Q: The target is the GAF domain of the cyclic di-GMP phosphodiesterase PA2567 from Pseudomonas aeruginosa: DEVFEEILAAATSYFQTPIALISILDHQRQWFRASIGLDIRQTPRRDSFCAYAILGKGVFEVADATLDPRFRDNPYVQGEPRIRFYAGAPLATAEGLNLGSLCVIDREPRGPLAERDVAMLEHFARLVMA

The starting antibody Fv, with each chain numbered sequentially, is: VH: EVQLVQSGAEVKKPGESLKISCKGSGYNFAIYSIGWVRQMPGKGLEWMGMIRPGSGKTYYSEKFKVQVTISADKSISTAYLQWSSLKASDTAMYYCARRLSLRIIALAYWGQGTLVTVSS VL: DIVMTQTPLSLSVTPGQPASISCRSSQSLDEFGSSLNLHWYLQKPGQSPQLLIYEVSNRASGVPDRFSGSGSGTDFTLKISRVEAEDVGVYYCMQRKNMPPTFGQGTKVEIK

The predicted pose of the binder on its target:
């Protein structure tokens, strides 16, 4: 727990976001192994950004969720916490299975992450898996 | 070790303002929400609201939404509960509390309580 | 708001005997086939509340194994297998499925 706390605190500090999560997906839900900025335990899988983040190998970004057809009607976009920006790095096992994501979330839209910022988020994700 | 230390007991008259405090130590104050719980004399526990000190974002129970203001100053690791005009019915013990961990949201760390007495 | 109802409101127990406290919610606390949204607190005389059981059945650090929790849906139970003098106080259940979190009205446990 202390390691994940340090990683998430570093992520919120580096990205200056109010929310950072280590989220894990299972069959029906997304659950939070650790969370800063949210005081809920889990959500339905269908409402997660994380379900999209695990589909590829790189960082999944949404600059403004209200402009994205996949998310604009999402309850966490329309209601609390009113997600706008999402960036998530997959949490990959040594075998290449994506268990979930390490993500940062903002209530304000943002432009695309710079190359160094993408690398930093991927680094945090590797630290979680170590 | 995680500690929440609250300001001392208060004796006030109706109509006066009051701000009580809860200082957190032994952890990263900015990343954990602080909740406030009221206990009227001889009565049970009531959740009032909370603040996320990192963002300043608050949530209030509907019962308390217009009665109190919750705030925090993360530079001194302190959360506050504030009344602009106290009533006799505000006489109670007030606790601050923090969740167990970033995984488990159950309230686990509690301040010692601040007794507020409002009488003419 | 989810209403939490405890029974009994008061319980007088002979030392060494078991005690059982019921907590009933106005709507199901289950999510995704499991029930993890209910917690138990003990407030000893003159003290702050202390976390006793979290997520239905997990004992908090330092809580003796004579305390156990169980239940699902709308019905939850806290059991003390052998009540001791130090167990005196008011026991509260609390749900955190929906905002705002809500407490039961409390069960006062005394030794007779």
């Amino acid at each position: 727990d202390e390691v994940f706390e340090e990683i998430l605190a570093a992520a919120t500090s580096y990205f200056q976001t109010p929310i950072a999560l280590i989220s894990i997906l299972d069959h029906q839900r997304q659950w939070f192994r650790a969370s800063i900025g949210l005081d809920i335990r889990q959500t339905p899988r269908r409402d997660s950004f994380c379900a999209y983040a695990i589909l590829g190998k790189g960082v999944f970004e949404v600059a403004d969720a209200t402009l994205d057809p996949r998310f604009r009607d999402n309850p966490y976009v329309q209601g609390e916490p009113r997600i706008r920006f999402y960036a998530g790095a997959p949490l990959a096992t040594a075998e290449g299975l994506n268990l979930g994501s390490l993500c940062v979330i903002d209530r304000e839209p943002r432009g695309p992450l710079a190359e160094r910022d993408v690398a930093m988020l991927e680094h945090f994700a590797r630290l979680v898996m170590a | 070790e995680v500690q929440l230390v609250q300001s001392g007991a208060e004796v006030k008259k109706p109509g006066e303002s009051l701000k009580i405090s809860c200082k957190g130590s032994g952890y990263n104050f900015a990343i954990y929400s602080i909740g406030w719980v009221r206990q009227m004399p001889g009565k049970g526990l009531e959740w009032m609201g909370m603040i996320r000190p990192g963002s300043g974002k608050t949530y209030y129970s509907e019962k308390f939404k217009v009665q109190v203001t919750i705030s925090a100053d993360k530079s001194i690791s302190t959360a506050y509960l504030q009344w602009s005009s106290l009533k006799a019915s505000d006489t109670a013990m007030y606790y601050c509390a923090r969740r167990l961990s970033l995984r488990i949201i159950a309230l686990a760390y509690w301040g010692q309580g601040t007794l507020v007495t409002v009488s003419s | 708001d989810i209403v939490m109802t405890q029974t009994p409101l008061s319980l007088s127990v002979t030392p060494g005997q078991p005690a059982s406290i019921s907590c009933r919610s106005s709507q199901s606390l289950d999510e995704f086939g499991s029930s993890l949204n209910l917690h138990w607190y003990l407030q000893k005389p003159g003290q702050s509340p202390q976390l006793l059981i979290y997520e239905v059945s997990n004992r908090a650090s330092g809580v003796p194994d004579r305390f156990s929790g169980s239940g699902s849906g709308t019905d939850f139970t806290l059991k003390i297998s052998r009540v001791e003098a130090e167990d005196v106080g008011v026991y509260y259940c609390m749900q955190r499925k929906n905002m705002p979190p809500t407490f039961g009205q409390g069960t006062k446990v005394e030794i007779k």

A: Every structure and every change in binding described here is a prediction, with no measurement behind it.

Q: The first step is heavy I104->V. What does it do?

A: Heavy I104, in CDR-H3, has no consistent contact with the target. The variant performs about as well in silico as the parent sequence, meaning the best design so far, and is not kept. Valine makes no consistent contact either, so the missing methyl group probably matters little, although heavy I31 loses its contact with target E5.

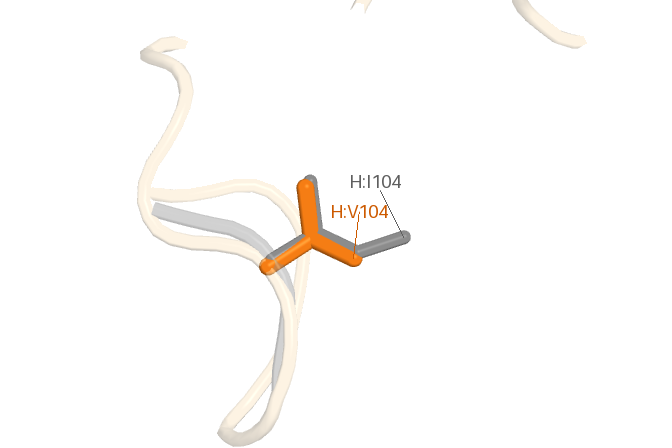
Heavy I104->V, old side chain in gray and new in orange, with no target residue (blue in close-ups) near enough to draw. Here and below, any dashes link polar atoms that lie close in one sampled model; the description keeps to bonds found in a majority of the models.

Q: What about heavy R103->G, next door?

A: This arginine lies against target R33, bringing two positive charges together. The mutation underperforms in silico and is dropped. Glycine makes a backbone hydrogen bond to target R41 but loses the R33 contact. In this parent, lost packing or a looser loop may outweigh any relief from repulsion.

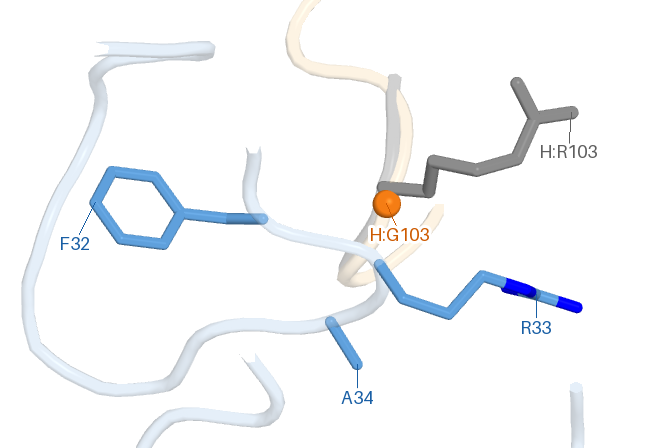
Heavy R103->G with target F32, R33 and A34.

Q: And heavy R103->Q together with light F32->N?

A: Heavy R103 touches target R33, while light F32, in CDR-L1, rests against target Q28, R29, Q42, T43 and P44. The modelled interface deteriorates sharply, and the pair is discarded. The antibody can no longer be placed reliably. Losing a broad aromatic contact is a plausible cause, but the two mutations cannot be judged separately.

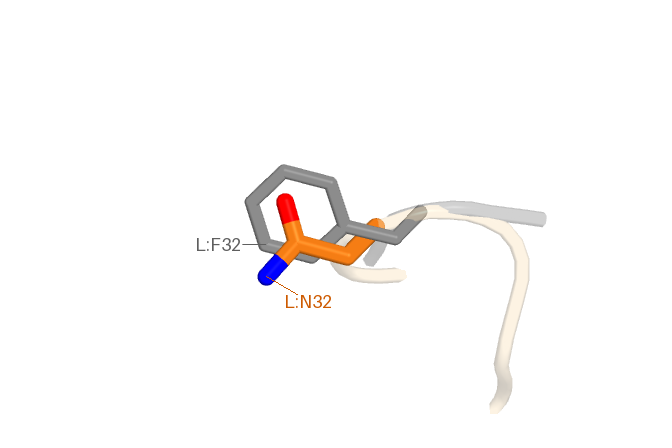
Light F32->N, with the old binder laid onto the new pose and no target residue close enough to draw.

Q: What happens with heavy R52->K plus light L36->Y?

A: Heavy R52, in CDR-H2, touches target G37, hydrogen-bonds to its backbone and forms a salt bridge with D39, close to the like-charged target R107. Light L36, in CDR-L1, only grazes target R41. The modelled interface holds about level, so the parent sequence stays. Lysine keeps the G37 packing and the salt bridge but not the hydrogen bond. Tyrosine meets target R41 and hydrogen-bonds to Q42, so gains and losses may cancel.

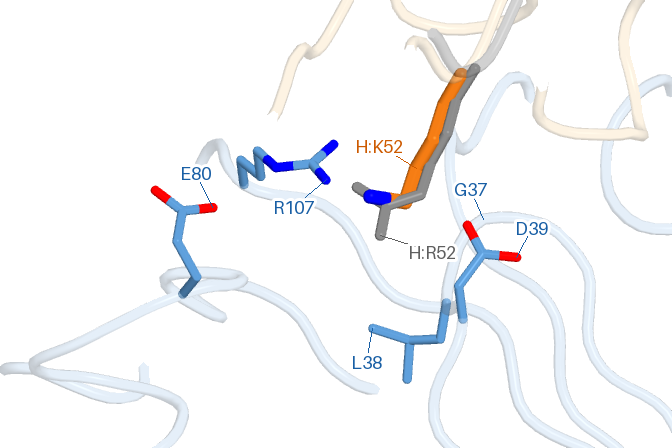
Heavy R52->K with target G37, L38, D39, E80 and R107.

Q: How does heavy I31->K fare?

A: This CDR-H1 isoleucine nestles against target E5 and A9, both helical, and I36 on a strand. Lysine underperforms in silico by a wide margin and is rejected. No dependable pose emerges, possibly because a charged, flexible side chain suits this largely nonpolar contact poorly.

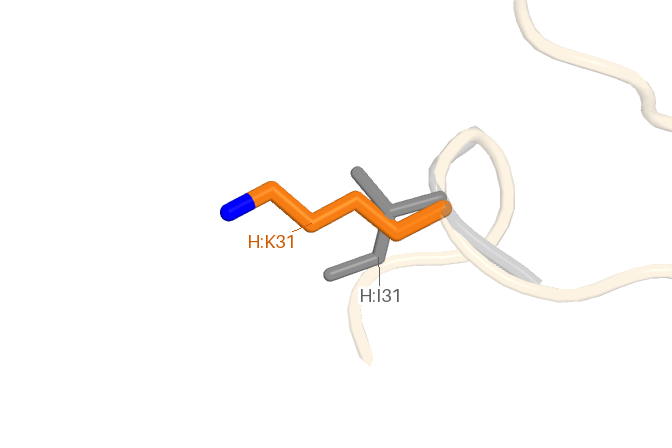
Heavy I31->K, with the old binder overlaid on the new pose and no target residue within drawing range.

Q: And heavy S33->H, in the same loop?

A: The serine hydrogen-bonds to target D39. With histidine the modelled interface deteriorates, so serine stays. The ring touches target G37 instead, while heavy R52 loses its D39 salt bridge and turns toward target T17 and P18. The extra bulk seems to disrupt the polar network around D39.

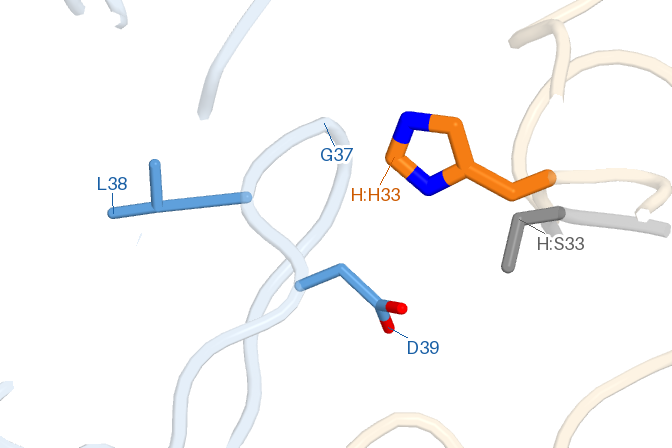
Heavy S33->H with target G37, L38 and D39.

Q: What does light L36->F do?

A: Leucine makes only glancing contact with target R41. The result is about even in silico, and the mutation is not kept. Phenylalanine lies against target R41 and Q42, but light E31 loses its hydrogen bond to Q42, perhaps offsetting the added packing.

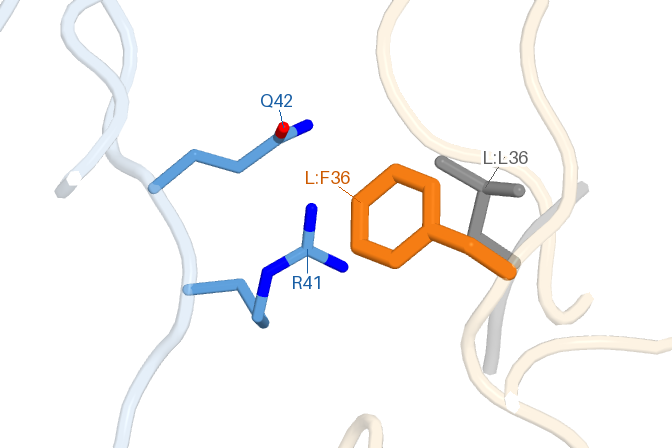
Light L36->F with target R41 and Q42.

Q: The next step pairs heavy I104->V with light N37->Y. What follows?

A: Neither original residue touches the target consistently. The pair slightly outperforms the parent sequence in silico and replaces it. The tyrosine, in CDR-L1, reaches target R41, and light R96 in CDR-L3 now touches target D39. Valine still makes no steady contact and is neutral alone, so the gain probably comes from the larger ring spanning a gap that asparagine cannot.

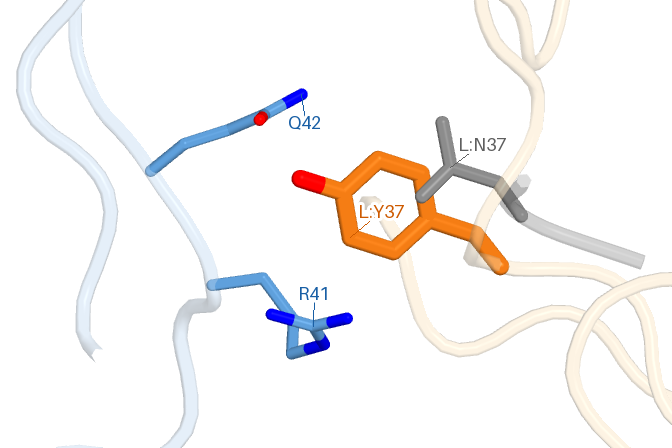
Light N37->Y with target R41 and Q42.

Q: On that new parent, what about light S34->V?

A: This CDR-L1 serine has no lasting contact with the target. The modelled interface deteriorates severely, and the mutation is dropped. There is no trustworthy pose, and the contacts do not explain why. A branched side chain might distort the loop that carries light F32.

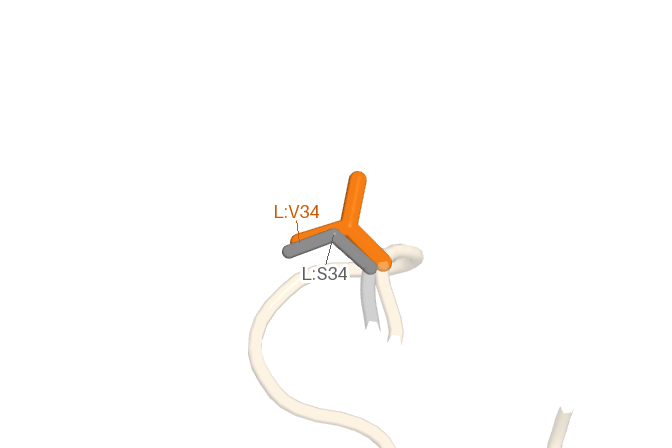
Light S34->V, with the old binder superposed on the new pose and no target residue near enough to show.

Q: And heavy L102->V?

A: This CDR-H3 leucine contacts target E5, A34, S35 and I36, and its backbone hydrogen-bonds to S35. The modelled interface improves slightly, and valine is carried forward. It keeps the E5 and A34 contacts and the backbone-to-backbone bond with S35. Fewer contacts do not explain a gain, but valine favors an extended backbone, which may help it pair with the target strand.

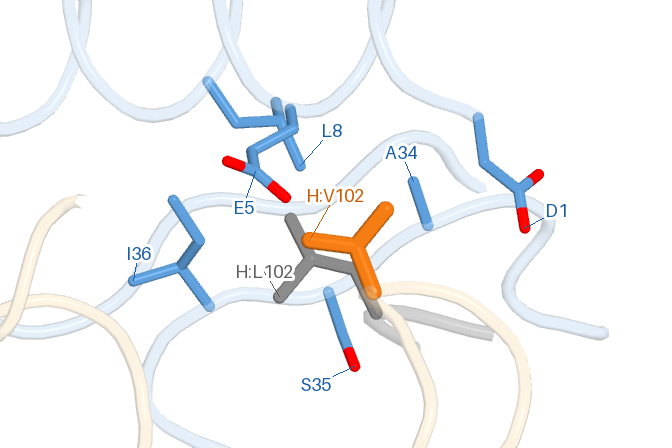
Heavy L102->V with target E5, A34, S35, I36 and neighbors.

Q: How does heavy R103->G behave in this background?

A: The arginine still leans on target R33, and now also sits near the charge of target R41, to which its backbone hydrogen-bonds. Glycine underperforms heavily in silico and is not adopted. The complex cannot be modelled with confidence, so added loop flexibility is only a guess at the cause.

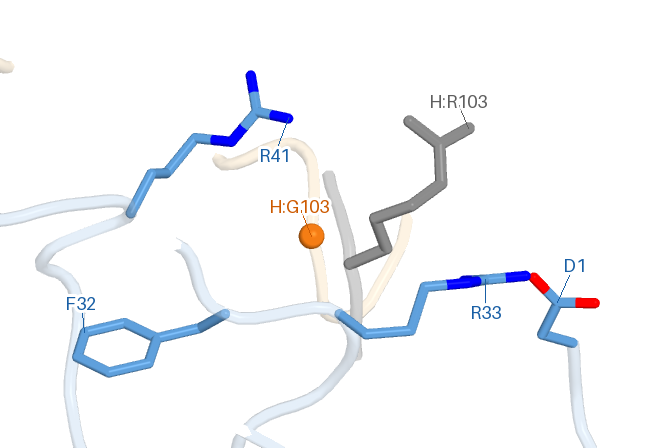
Heavy R103->G with target D1, F32, R33 and R41.

Q: What about reversing a charge with heavy K57->D?

A: This CDR-H2 lysine forms a salt bridge with target E80. Aspartate narrowly outperforms it in silico and joins the parent sequence. It pairs with target R107 instead, while heavy Y59 loses a hydrogen bond to target E80. The target offers both charges here, and an acid may fit better with the positive heavy R52 nearby.

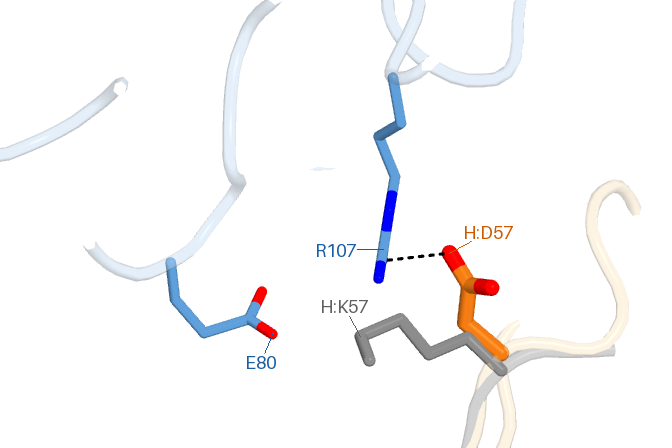
Heavy K57->D with target E80 and R107.

Q: What comes of heavy R52->F?

A: The arginine holds target G37 through packing and a hydrogen bond to its backbone, and D39 through a salt bridge. The modelled interface improves a little, so phenylalanine is kept. Its ring covers target G37, L38 and D39, and heavy Y59 regains its bond to target E80. Packing along this loop apparently makes up for the lost polar bonds.

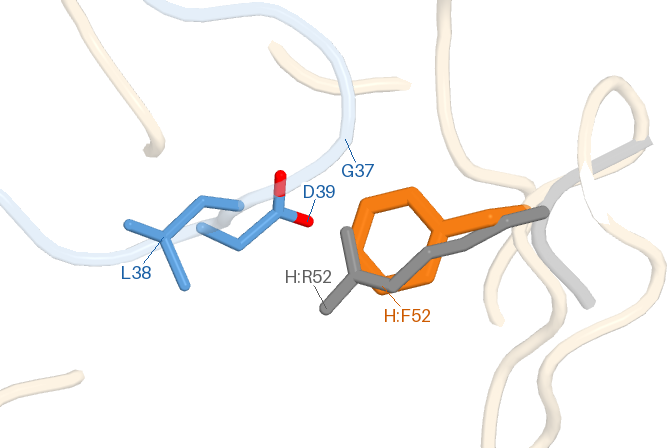
Heavy R52->F with target G37, L38 and D39.

Q: And heavy V102->L combined with light L36->P?

A: Heavy V102 touches target E5 and A34 and pairs with the S35 backbone, while light L36 now rests on target R41. The combination underperforms in silico and is set aside. Leucine regains target I36, but proline loses R41, and heavy R99 loses its bond to the target L38 backbone. Undoing the earlier valine gain and constraining CDR-L1 could both contribute.

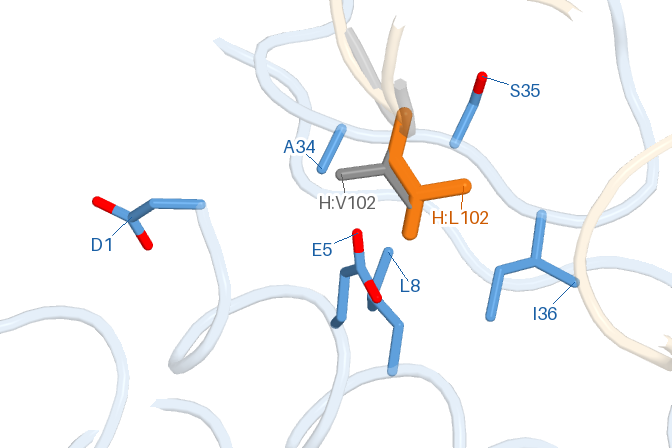
Heavy V102->L with target E5, A34, S35, I36 and neighbors.

Q: What does light L36->E give?

A: The leucine's contact is target R41. The modelled interface is about as good as before, so the parent sequence stands. Glutamate adds a salt bridge to R41, while heavy R103 loses its backbone bond to that residue. The cost of stripping water from the charges may also absorb the benefit.

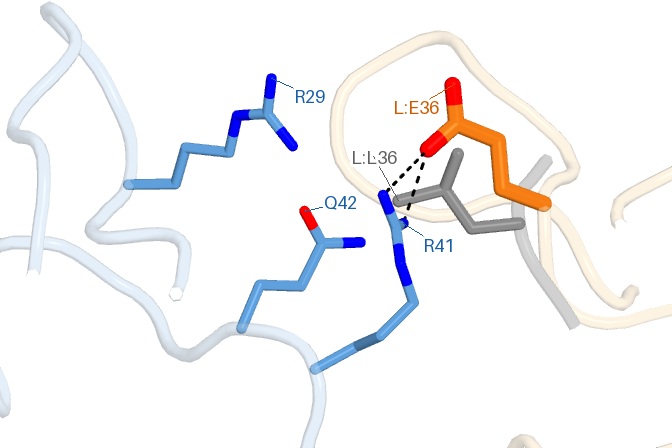
Light L36->E with target R29, R41 and Q42.

Q: What about heavy R103->G on the current parent?

A: The arginine again touches target R33 and bonds to target R41 through its backbone, near both positive charges. This time glycine roughly matches the parent sequence in silico, though it is not kept. Its backbone bonds to target D1, while heavy S101 gains packing with D1 and heavy V102 with target F4. These contacts may compensate, suggesting that the cost of glycine depends on the surrounding sequence.

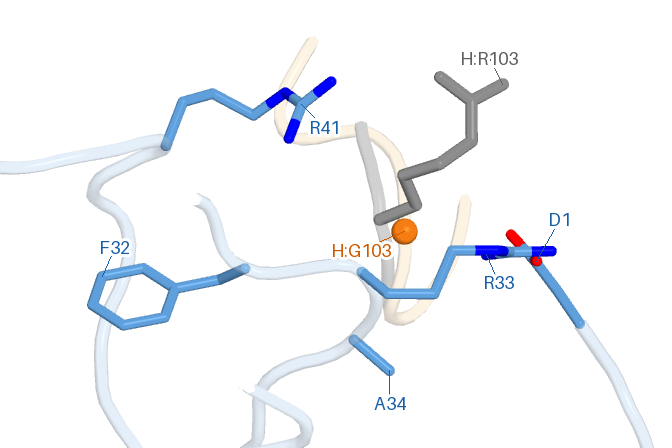
Heavy R103->G with target D1, F32, R33, A34 and R41.

Q: And light E31->N?

A: This CDR-L1 glutamate touches target Q42 and hydrogen-bonds to it. Little changes in silico, and glutamate stays. Asparagine still touches Q42 and bonds to it through the backbone, although light F32 loses its own Q42 contact. The negative charge appears dispensable.

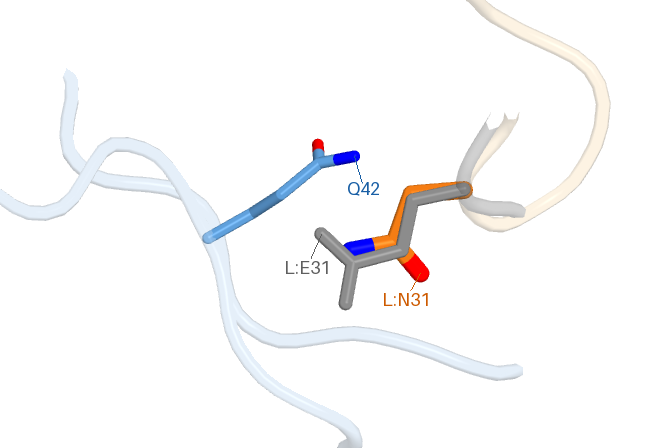
Light E31->N with target Q42.

Q: How does light L36->Y do on its own?

A: Leucine sits against target R41. The modelled interface neither improves nor deteriorates appreciably, so leucine remains. Tyrosine contacts target R41 and Q42 and hydrogen-bonds to R29, but the bonds from heavy S101 to target D1 and from heavy R103 to target R41 disappear. This looks like an even trade.

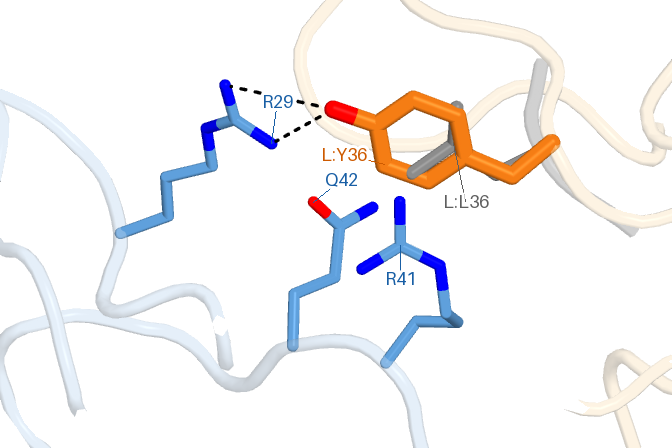
Light L36->Y with target R29, R41 and Q42.

Q: What happens with heavy Y59->R?

A: This CDR-H2 tyrosine lies against target E80 and hydrogen-bonds to both E80 and R107. Arginine performs comparably in silico and is not taken forward. It forms a salt bridge with E80 but brings a positive charge near R107, so attraction and repulsion probably balance.

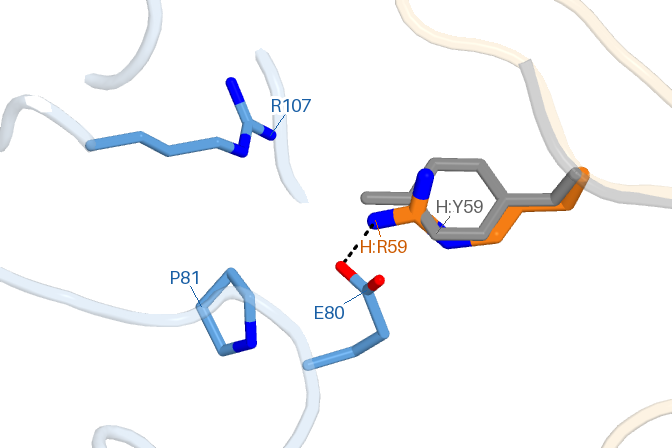
Heavy Y59->R with target E80, P81 and R107.

Q: Which design is best overall?

A: It is the one carrying heavy R52->F, K57->D, L102->V and I104->V, with light N37->Y: VH: EVQLVQSGAEVKKPGESLKISCKGSGYNFAIYSIGWVRQMPGKGLEWMGMIFPGSGDTYYSEKFKVQVTISADKSISTAYLQWSSLKASDTAMYYCARRLSVRVIALAYWGQGTLVTVSS VL: DIVMTQTPLSLSVTPGQPASISCRSSQSLDEFGSSLYLHWYLQKPGQSPQLLIYEVSNRASGVPDRFSGSGSGTDFTLKISRVEAEDVGVYYCMQRKNMPPTFGQGTKVEIK

Each retained step is a slight gain, yet this design far outperforms the start in silico, and its interface is predicted with confidence.

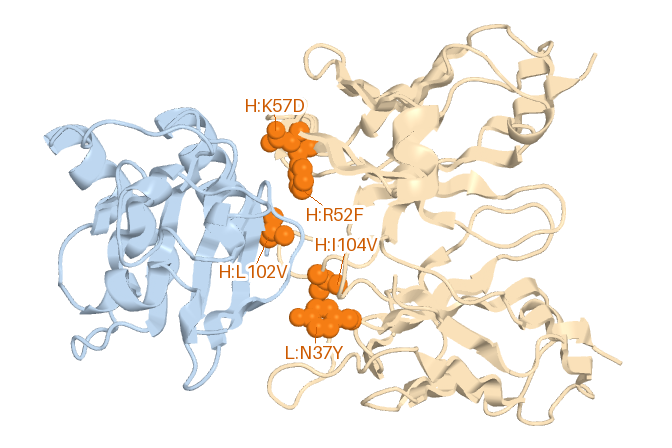
The final complex, target in pale blue and binder in pale orange, with side chains that differ from the start as orange spheres.

Q: So what does this target want from a binder?

A: The predictions favor surrounding the target's G37 to R41 loop. Target D39 takes a hydrogen bond from the small heavy S33 and salt bridges from heavy R99 and light R96, with an aromatic ring at heavy 52 alongside. Target R41 pairs with the acidic light E55 and lies against heavy I105 and a tyrosine at light 37.

Around that center, they favor a nonpolar side chain at heavy 31 and a compact valine at heavy 102, whose backbone pairs with target S35. An acid at heavy 57 suits target R107, and the ring of light F32 covers target Q28, R29 and Q42 to P44. Light 31, light 36 and heavy 59 tolerate the single mutations tried, but new salt bridges or larger rings there bring no predicted gain.

The predictions argue against lysine at heavy 31, histidine at heavy 33 and valine at light 34, even though that serine has no steady target contact. Glycine at heavy 103 is neutral at best. Asparagine at light 32 and proline at light 36 are also suspect, though each appears only alongside another mutation.